A nanobody against a DUF1934 protein, mutant by mutant

Our target is a DUF1934 domain-containing protein from Mycoplasmatota. The site is a set of strands and nearby loops, mixing hydrophobic side chains with polar and charged ones.

Here is the target: MILDITTDGVKASYDIPSSFEPGKITFKDPNADATVVVYFRLNEVLIRREGEITSQEPFLLNQTTMGYYRQSGITFKTVIKTKHLIINQSLIKIEYEHTIEGLKTCKTLELSLFI

And here is the starting nanobody: EVQLVESGGGVVQPGGSLRLSCAASGFTRPIDSMYWYRQAAGIERELIASILDDVNTYYVDSVKGRFTISRDNSENTMYLQMNSLRAEDTGLYYCAAAVWDDDDGDSPPIYAYWGQGTLVTVSS

Structure prediction before any mutation:
Amino acid sequence: MILDITTDGVKASYDIPSSFEPGKITFKDPNADATVVVYFRLNEVLIRREGEITSQEPFLLNQTTMGYYRQSGITFKTVIKTKHLIINQSLIKIEYEHTIEGLKTCKTLELSLFI
Amino acid sequence: EVQLVESGGGVVQPGGSLRLSCAASGFTRPIDSMYWYRQAAGIERELIASILDDVNTYYVDSVKGRFTISRDNSENTMYLQMNSLRAEDTGLYYCAAAVWDDDDGDSPPIYAYWGQGTLVTVSS
């Protein structure tokens, strides 16, 4: 699987092993000691992290949703404004604004599922 | 009880056709996506086709153009039409379904269900 992460215009790309199960994709976070699980259906994605950092973040097209992340026993609320969501035969792509503790970033997450 | 029951497997000659069915029962929520997996002897179970809702389909390259996944939501049934069968298509074929739990964020949002499998044998 190819994972592309763009943060405020800066792109990082990873070729990483993943497992595909009904309605979910699992892989190791390339930037943290954590397991990432991506749950998906046609109109919605939920991303969870478990490990060094714990997080749960929902994505609904054209909606603002709330998630969290936890580090060192402290839980922070995240605010997610999903601008674009594509889920099809070989691709999950999410363009969103991410706000944590008042800090806003623009992110694009792209999973290329060429199997 | 939630059940997925596969049917339509059997013995067929190379170049032949089979149609598999997966009947879903006992679900209290709409099924979000459905999947066909196959397992050949000594090999891990592999995803071969999926259908997200009624329209978005996926096929592994080895079956693309030969197999067609479809879904009848009124009968809660999924089908796999298998054409131009080859010896390498021999295996146990499993149906799977995913159901989203729309509860809050404290639990996993998704449940996966599996059938018991139907055997397909392609031999001359």
């Amino acid at each position: 699987m190819i994972l592309d992460i763009t943060t405020d215009g800066v792109k990082a790309s990873y070729d990483i092993p993943s497992s595909f199960e009904p309605g979910k994709i699992t892989f190791k976070d390339p930037n943290a000691d954590a397991t990432v699980v991506v749950y998906f259906r046609l109109n919605e994605v939920l991303i969870r992290r478990e490990g060094e950092i714990t997080s749960q973040e929902p994505f609904l097209l054209n909606q603002t949703t709330m998630g969290y992340y936890r580090q060192s026993g402290i839980t922070f609320k995240t605010v997610i404004k999903t601008k674009h969501l594509i889920i099809n035969q070989s691709l999950i792509k999410i363009e969103y604004e991410h706000t944590i503790e008042g800090l806003k970033t623009c992110k694009t997450l792209e999973l290329s599922l060429f199997i | 009880e939630v059940q997925l029951v596969e049917s339509g497997g059997g013995v067929v000659q190379p170049g032949g056709s089979l149609r598999l069915s997966c009947a879903a029962s006992g679900f209290t929520r709409p099924i979000d996506s459905m999947y066909w997996y196959r397992q050949a002897a000594g090999i891990e179970r592999e995803l071969i086709a999926s259908i997200l809702d009624d329209v978005n389909t996926y096929y592994v390259d080895s079956v693309k153009g030969r197999f067609t996944i479809s879904r009848d939501n009124s009968e809660n049934t999924m089908y796999l039409q298998m054409n131009s069968l080859r010896a390498e298509d021999t295996g146990l074929y499993y149906c799977a379904a995913a159901v989203w739990d729309d509860d809050d964020g404290d639990s996993p949002p998704i449940y996966a269900y599996w059938g018991q499998g139907t055997l397909v044998t392609v031999s001359s």

Numbering runs sequentially along each chain, without an antibody scheme. However plausible they look, all structures and binding effects here are computed, not measured.

At the start, binder Trp100 in CDR3 lies across target Tyr39, Phe40 and their neighbours. Binder Asp32 and Asp102 form salt bridges with target Arg41, while binder Tyr35, Tyr37, Ala98, Ala112 and Trp114 gather around target Pro22. Each mutant is made from, and compared with, the best so far, which we call the working design.

We begin in CDR2 with Asn56→Leu, which is predicted to be detrimental to binding. The asparagine only grazes target Leu42, yet with leucine the binder cannot be placed reliably. So faint a contact does not explain the loss. Asn56 stays.

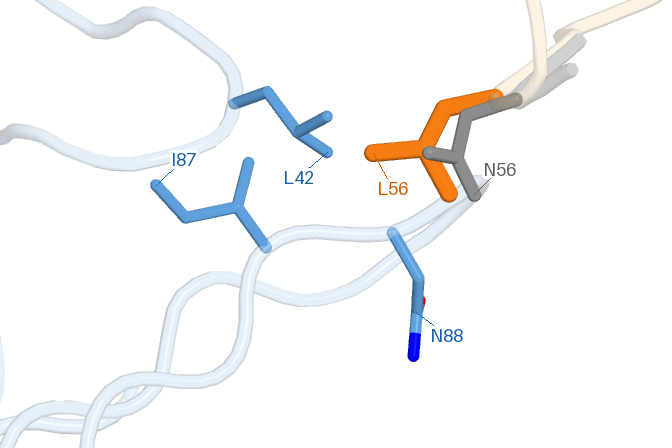
Asn56→Leu overlaid on the earlier pose, with the old side chain gray, the new one orange, and target Leu42, Ile87 and Asn88 blue. These views use one predicted model apiece and draw its polar contacts as dashes; the text counts only contacts that most of the models share.

With Gly105→Tyr in CDR3, the binder is expected to grip the target better. Glycine's backbone hydrogen bond to target Gln56 gives way to a light touch, while binder Leu52 gains contact with target Arg41, and binder Tyr58 with target Ser90. The benefit may therefore be indirect. We carry Tyr105 forward.

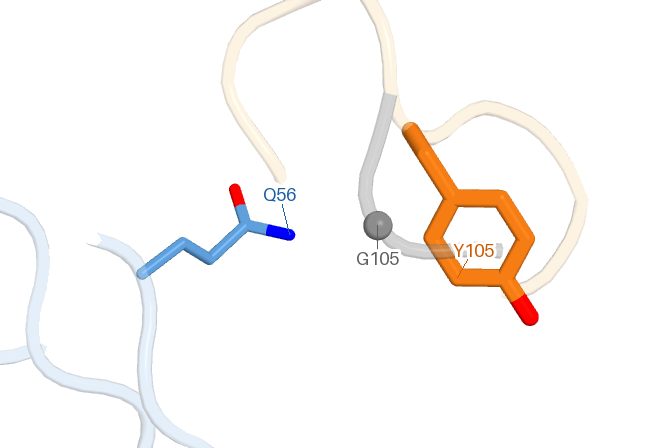
Gly105→Tyr beside target Gln56.

Asp53→Met/Ala98→Val probably impairs binding, and by a large predicted margin. These CDR2 and CDR3 residues rest on target Leu42 and Pro22 respectively, and the mutant has no dependable binding geometry. Valine might crowd the proline, but we cannot separate the mutations, and keep neither.

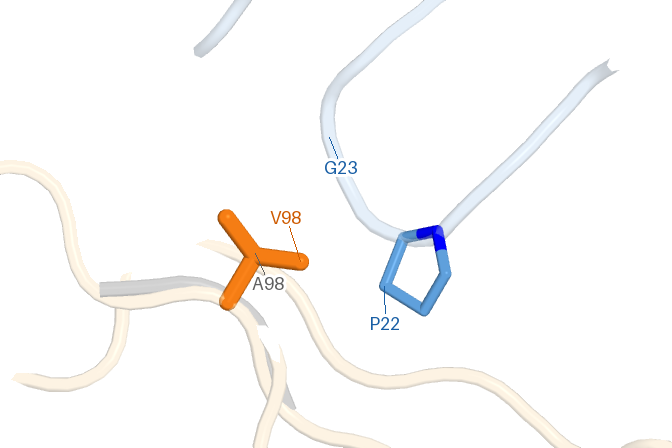
Ala98→Val overlaid near target Pro22 and Gly23.

Taken alone, Asp53→Gly may well bind more tightly than the working design, the prediction says. Packing on target Leu42 dwindles, but binder Asn56 gains a hydrogen bond to the backbone of target Ile87. Perhaps glycine lets CDR2 settle differently. This becomes the working design.

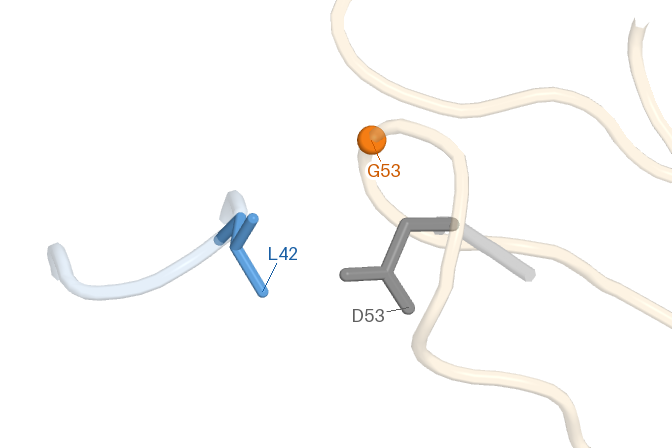
Asp53→Gly beside target Leu42.

For binding, Tyr35→Leu/Asn56→Val is computed to be strongly detrimental. Tyr35, in CDR1, packs against target Phe20 and Pro22 and hydrogen-bonds to the backbone of target Gly23, while Asn56 bonds to target Ile87. Neither replacement side chain can hydrogen-bond, which may be why no convincing complex emerges. We drop both.

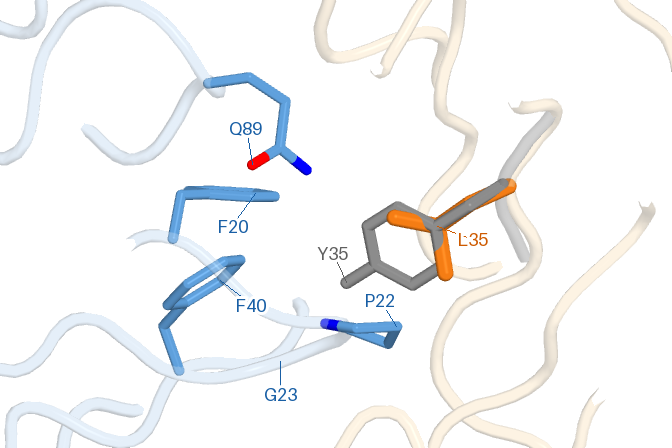
Tyr35→Leu overlaid near target Phe20, Pro22 and Gly23.

With Leu52→Phe in CDR2, the modelled grip is far worse. Leucine sits against target Phe40, and the ring touches target Leu42 as well, but binder Asn56 loses its bond to target Ile87 and binder Tyr58 leaves target Ile115. The extra bulk seems to displace the loop, so leucine stays.

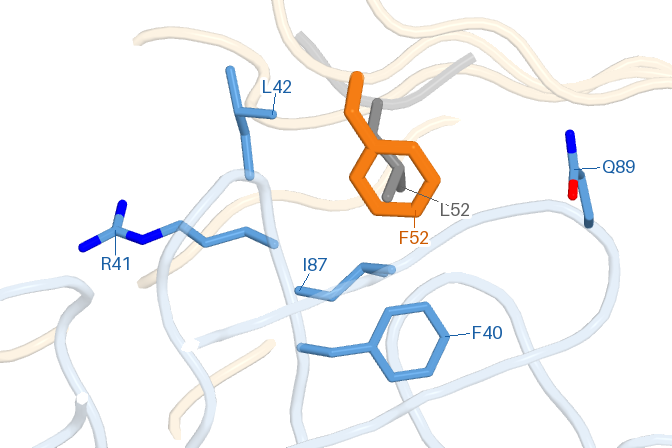
Leu52→Phe among target Phe40, Leu42 and Ile87.

Tyr58→Gln, also in CDR2, makes essentially no difference to predicted binding. Tyrosine touches target Gln89, Ser90 and Ile115; glutamine keeps only Gln89, while binder Leu52 picks up target Ile87. The ring looks dispensable, but with no gain we retain it.

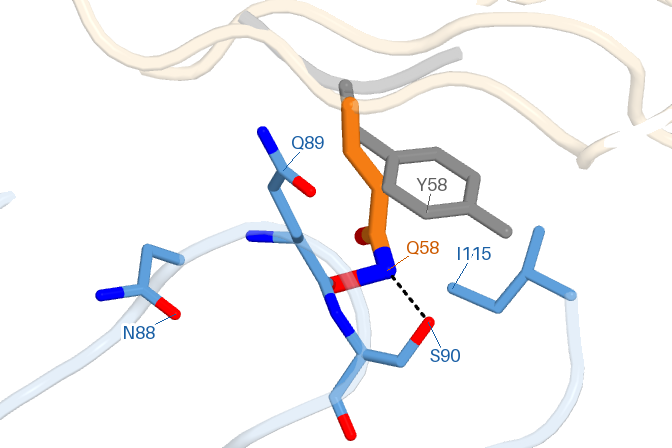
Tyr58→Gln near target Gln89, Ser90 and Ile115.

The Asn56→Gln mutant is expected to bind about as tightly as the working design. The longer amide preserves the bond to the backbone of target Ile87, which may explain the tolerance. Binder Leu47 and Val55 gain target Gln89 and Leu42 respectively, and binder Tyr58 loses target Ile115. We stay with asparagine.

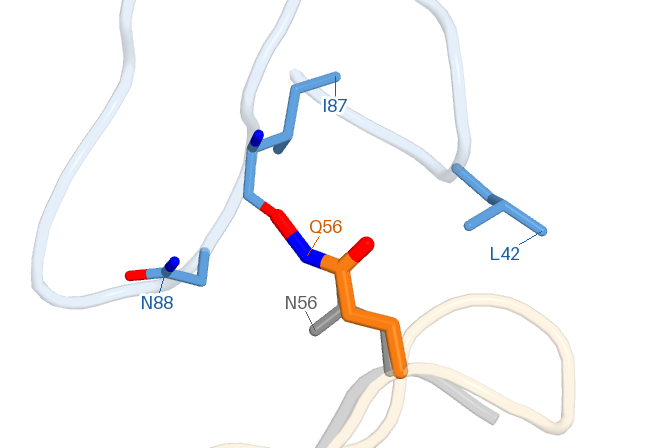
Asn56→Gln near target Leu42, Ile87 and Asn88.

For predicted binding, Pro109→Gly in CDR3 is severely detrimental. The proline has no persistent target contact in the working design, yet the mutant's placement becomes uncertain. Glycine may leave this part of the loop too flexible, and we set it aside.

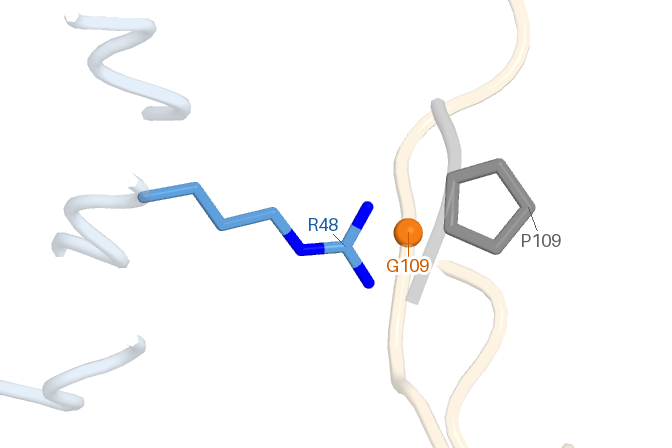
Pro109→Gly near target Arg48.

With Tyr35→Ile/Asp106→Gln, the computed grip is much worse, and no trustworthy arrangement appears. Asp106 in CDR3 merely brushes target Gln56, whereas Tyr35 engages target Phe20, Pro22 and Gly23. That makes the tyrosine's loss the likelier cause, though unproven. Neither mutation is kept.

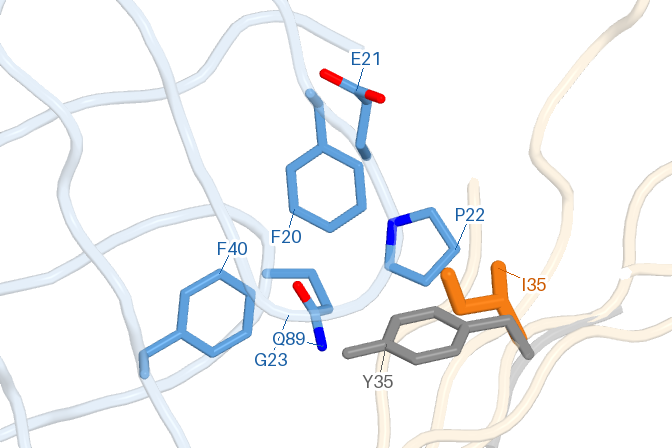
Tyr35→Ile overlaid near target Phe20, Pro22 and Gly23.

Asp32→Gly/Ser50→Thr is predicted to impair binding greatly, leaving the binder's position unresolved. Glycine removes CDR1's salt bridge to target Arg41, and threonine adds a methyl where CDR2's serine packs against and hydrogen-bonds to target Gln89. Either could matter, and we discard both.

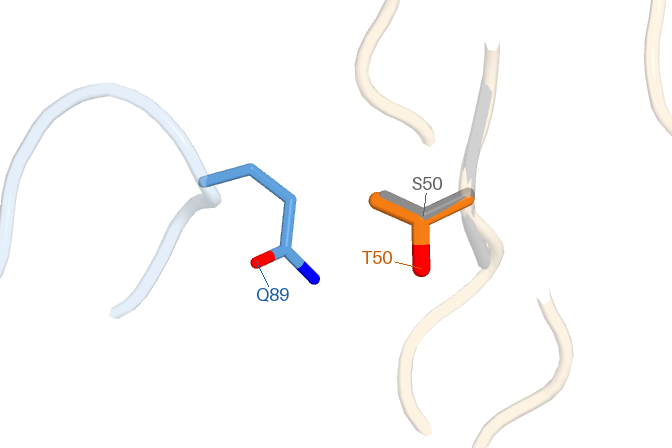
Ser50→Thr overlaid beside target Gln89.

Taken alone, Tyr35→Leu is modelled as binding less tightly than the working design. Leucine still reaches target Pro22, but loses target Phe20 and the Gly23 bond, and binder Leu52 comes off target Phe40. The drop is milder than with Tyr35→Leu/Asn56→Val, suggesting the valine added harm. Tyrosine stays.

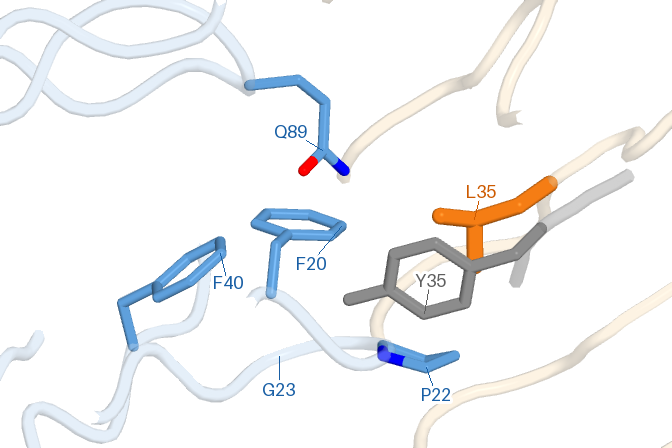
Tyr35→Leu among target Phe20, Pro22, Gly23 and Phe40.

For binding, Ser107→Gly/Pro109→Ser in CDR3 is predicted to be beneficial. Position 107 trades a hydrogen bond to target Arg48 for glancing contact with that residue and target Gln56, and position 109 still has no regular partner. Elsewhere, the backbone of binder Asp106 bonds to target Gln56, and binder Val55 and Ala96 meet target Leu42 and Pro22, while binder Tyr58 and Ile110 release target Ile115 and Gly23. The loop may be reseating, though neither mutation can take sole credit. Both join the working design.

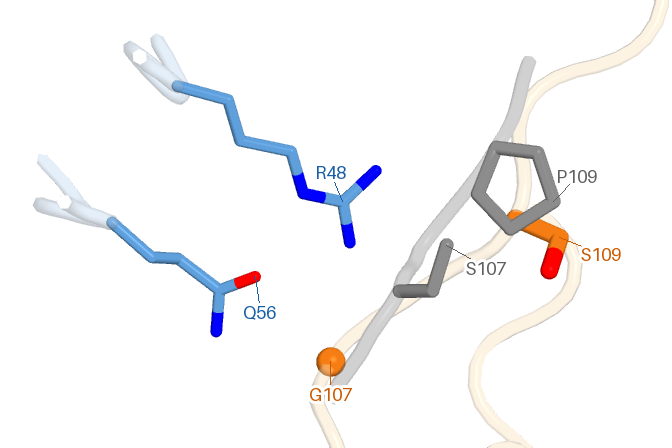
Ser107→Gly/Pro109→Ser near target Arg48 and Gln56, with the old binder laid onto the new pose.

With Asn56→Tyr/Asp106→Met, the expected grip is far worse. Methionine keeps the backbone bond to target Gln56. Tyrosine, however, gives up the bond to target Ile87 and lies on target Leu42, which binder Val55 no longer touches. That points tentatively to the tyrosine. We keep neither.

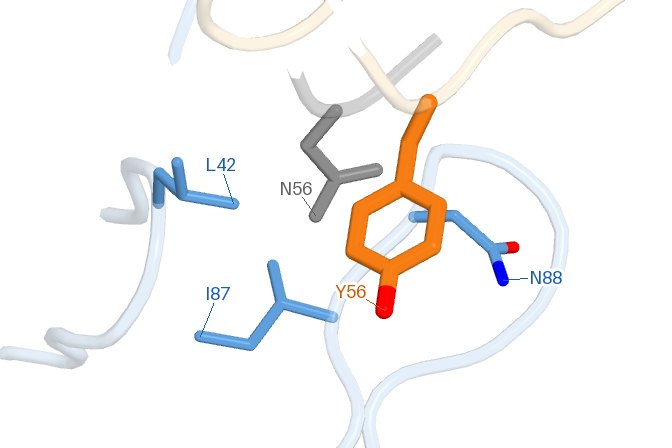
Asn56→Tyr near target Leu42, Ile87 and Asn88.

Pro108→Gln in CDR3 sharply impairs modelled binding, and no reliable complex results. The proline leans on target Leu46 while its backbone hydrogen-bonds to target Arg48. A flexible, polar glutamine plausibly loses both the hydrophobic fit and the loop's shape. Proline stays.

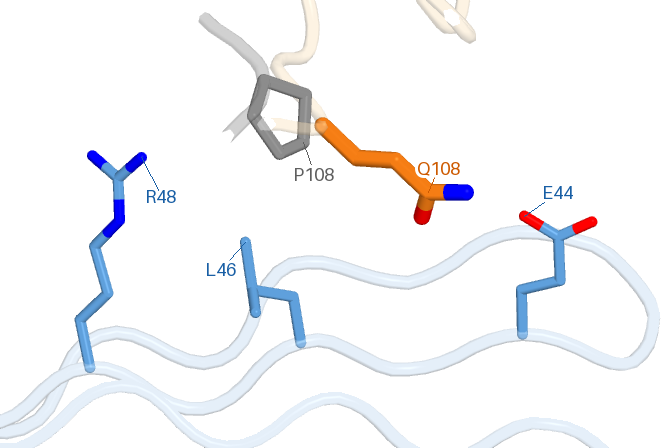
Pro108→Gln near target Glu44, Leu46 and Arg48.

The Leu52→Phe/Ala97→Ile mutant is computed to bind far less tightly than the working design, with its orientation in doubt. Leu52 now nestles among target Phe40, Leu42 and Ile87, while Ala97 in CDR3 skims target Pro22. Phenylalanine was costly alone, so we learn little about isoleucine. Both are dropped.

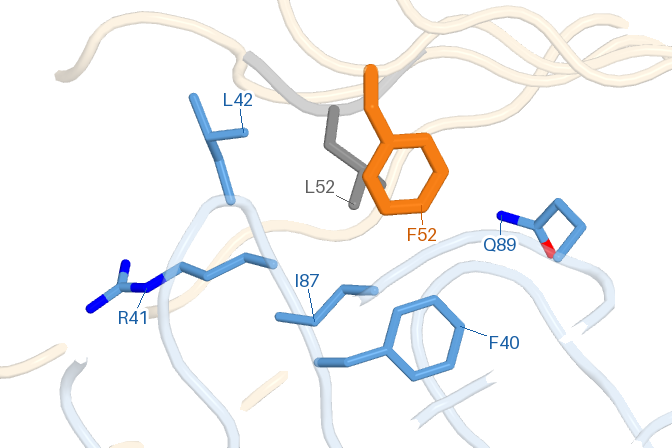
Leu52→Phe with target Phe40, Leu42 and Ile87.

Tyr35→Leu, now on the updated working design, heavily impairs predicted binding. Again target Pro22 remains in reach while target Phe20 and the Gly23 bond are lost, and this time binder Val55 leaves target Leu42. Hydrophobicity alone apparently cannot replace tyrosine, which we keep.

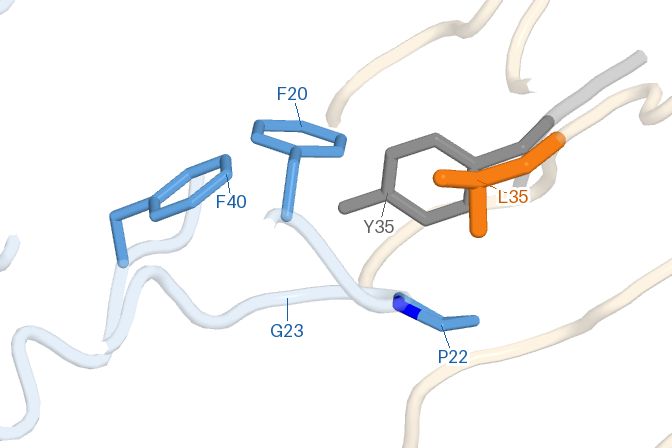
Tyr35→Leu near target Phe20, Pro22 and Gly23.

For binding, Tyr58→Asn/Gly107→Tyr is predicted to be neutral. Position 58 shifts from target Gln89 and Ser90 to Asn88 and Gln89, adding a backbone hydrogen bond to the latter. Where glycine hardly touched the target, Tyr107 packs against target Leu46, Gln56, Pro58 and Tyr68 and bonds to the backbone of target Met66. More contact brings no evident gain, and the working design stands.

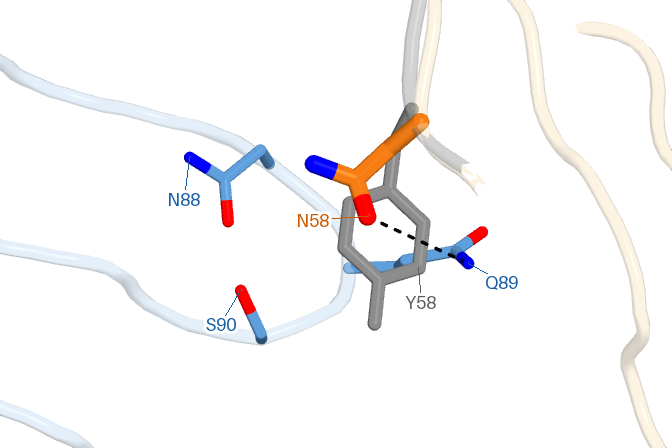
Tyr58→Asn near target Asn88, Gln89 and Ser90.

The best design of the series thus carries Asp53→Gly/Gly105→Tyr/Ser107→Gly/Pro109→Ser. It ranks far above the start in the predictions, with moderate confidence in its interface.

Its sequence is: EVQLVESGGGVVQPGGSLRLSCAASGFTRPIDSMYWYRQAAGIERELIASILGDVNTYYVDSVKGRFTISRDNSENTMYLQMNSLRAEDTGLYYCAAAVWDDDDYDGPSIYAYWGQGTLVTVSS

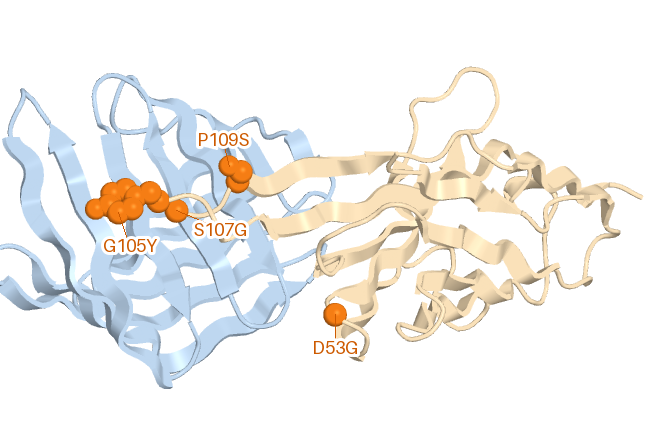
The whole final complex, target pale blue and binder pale orange, with side chains that differ from the start as orange spheres.

So what does this target want? The predictions favor tyrosine at binder position 35, offering a ring and a hydrogen bond to the patch of target Phe20, Pro22 and Gly23. They favor leucine at 52 against target Phe40, an amide at 56 for the backbone of target Ile87, and proline at 108 against target Leu46. Binder Trp100 and the aspartates at 32 and 102 that pair with target Arg41 remain in the interface, though none was tested alone.

Around that core, the predictions prefer glycine at binder position 53, tyrosine at 105, and Gly107 together with Ser109, while 58 tolerates smaller polar side chains. They argue against an aliphatic residue at 35, phenylalanine at 52, a hydrophobic replacement at 56, glutamine at 108 and glycine at 109. And a mutant that touches more of the target is not always predicted to bind it more tightly.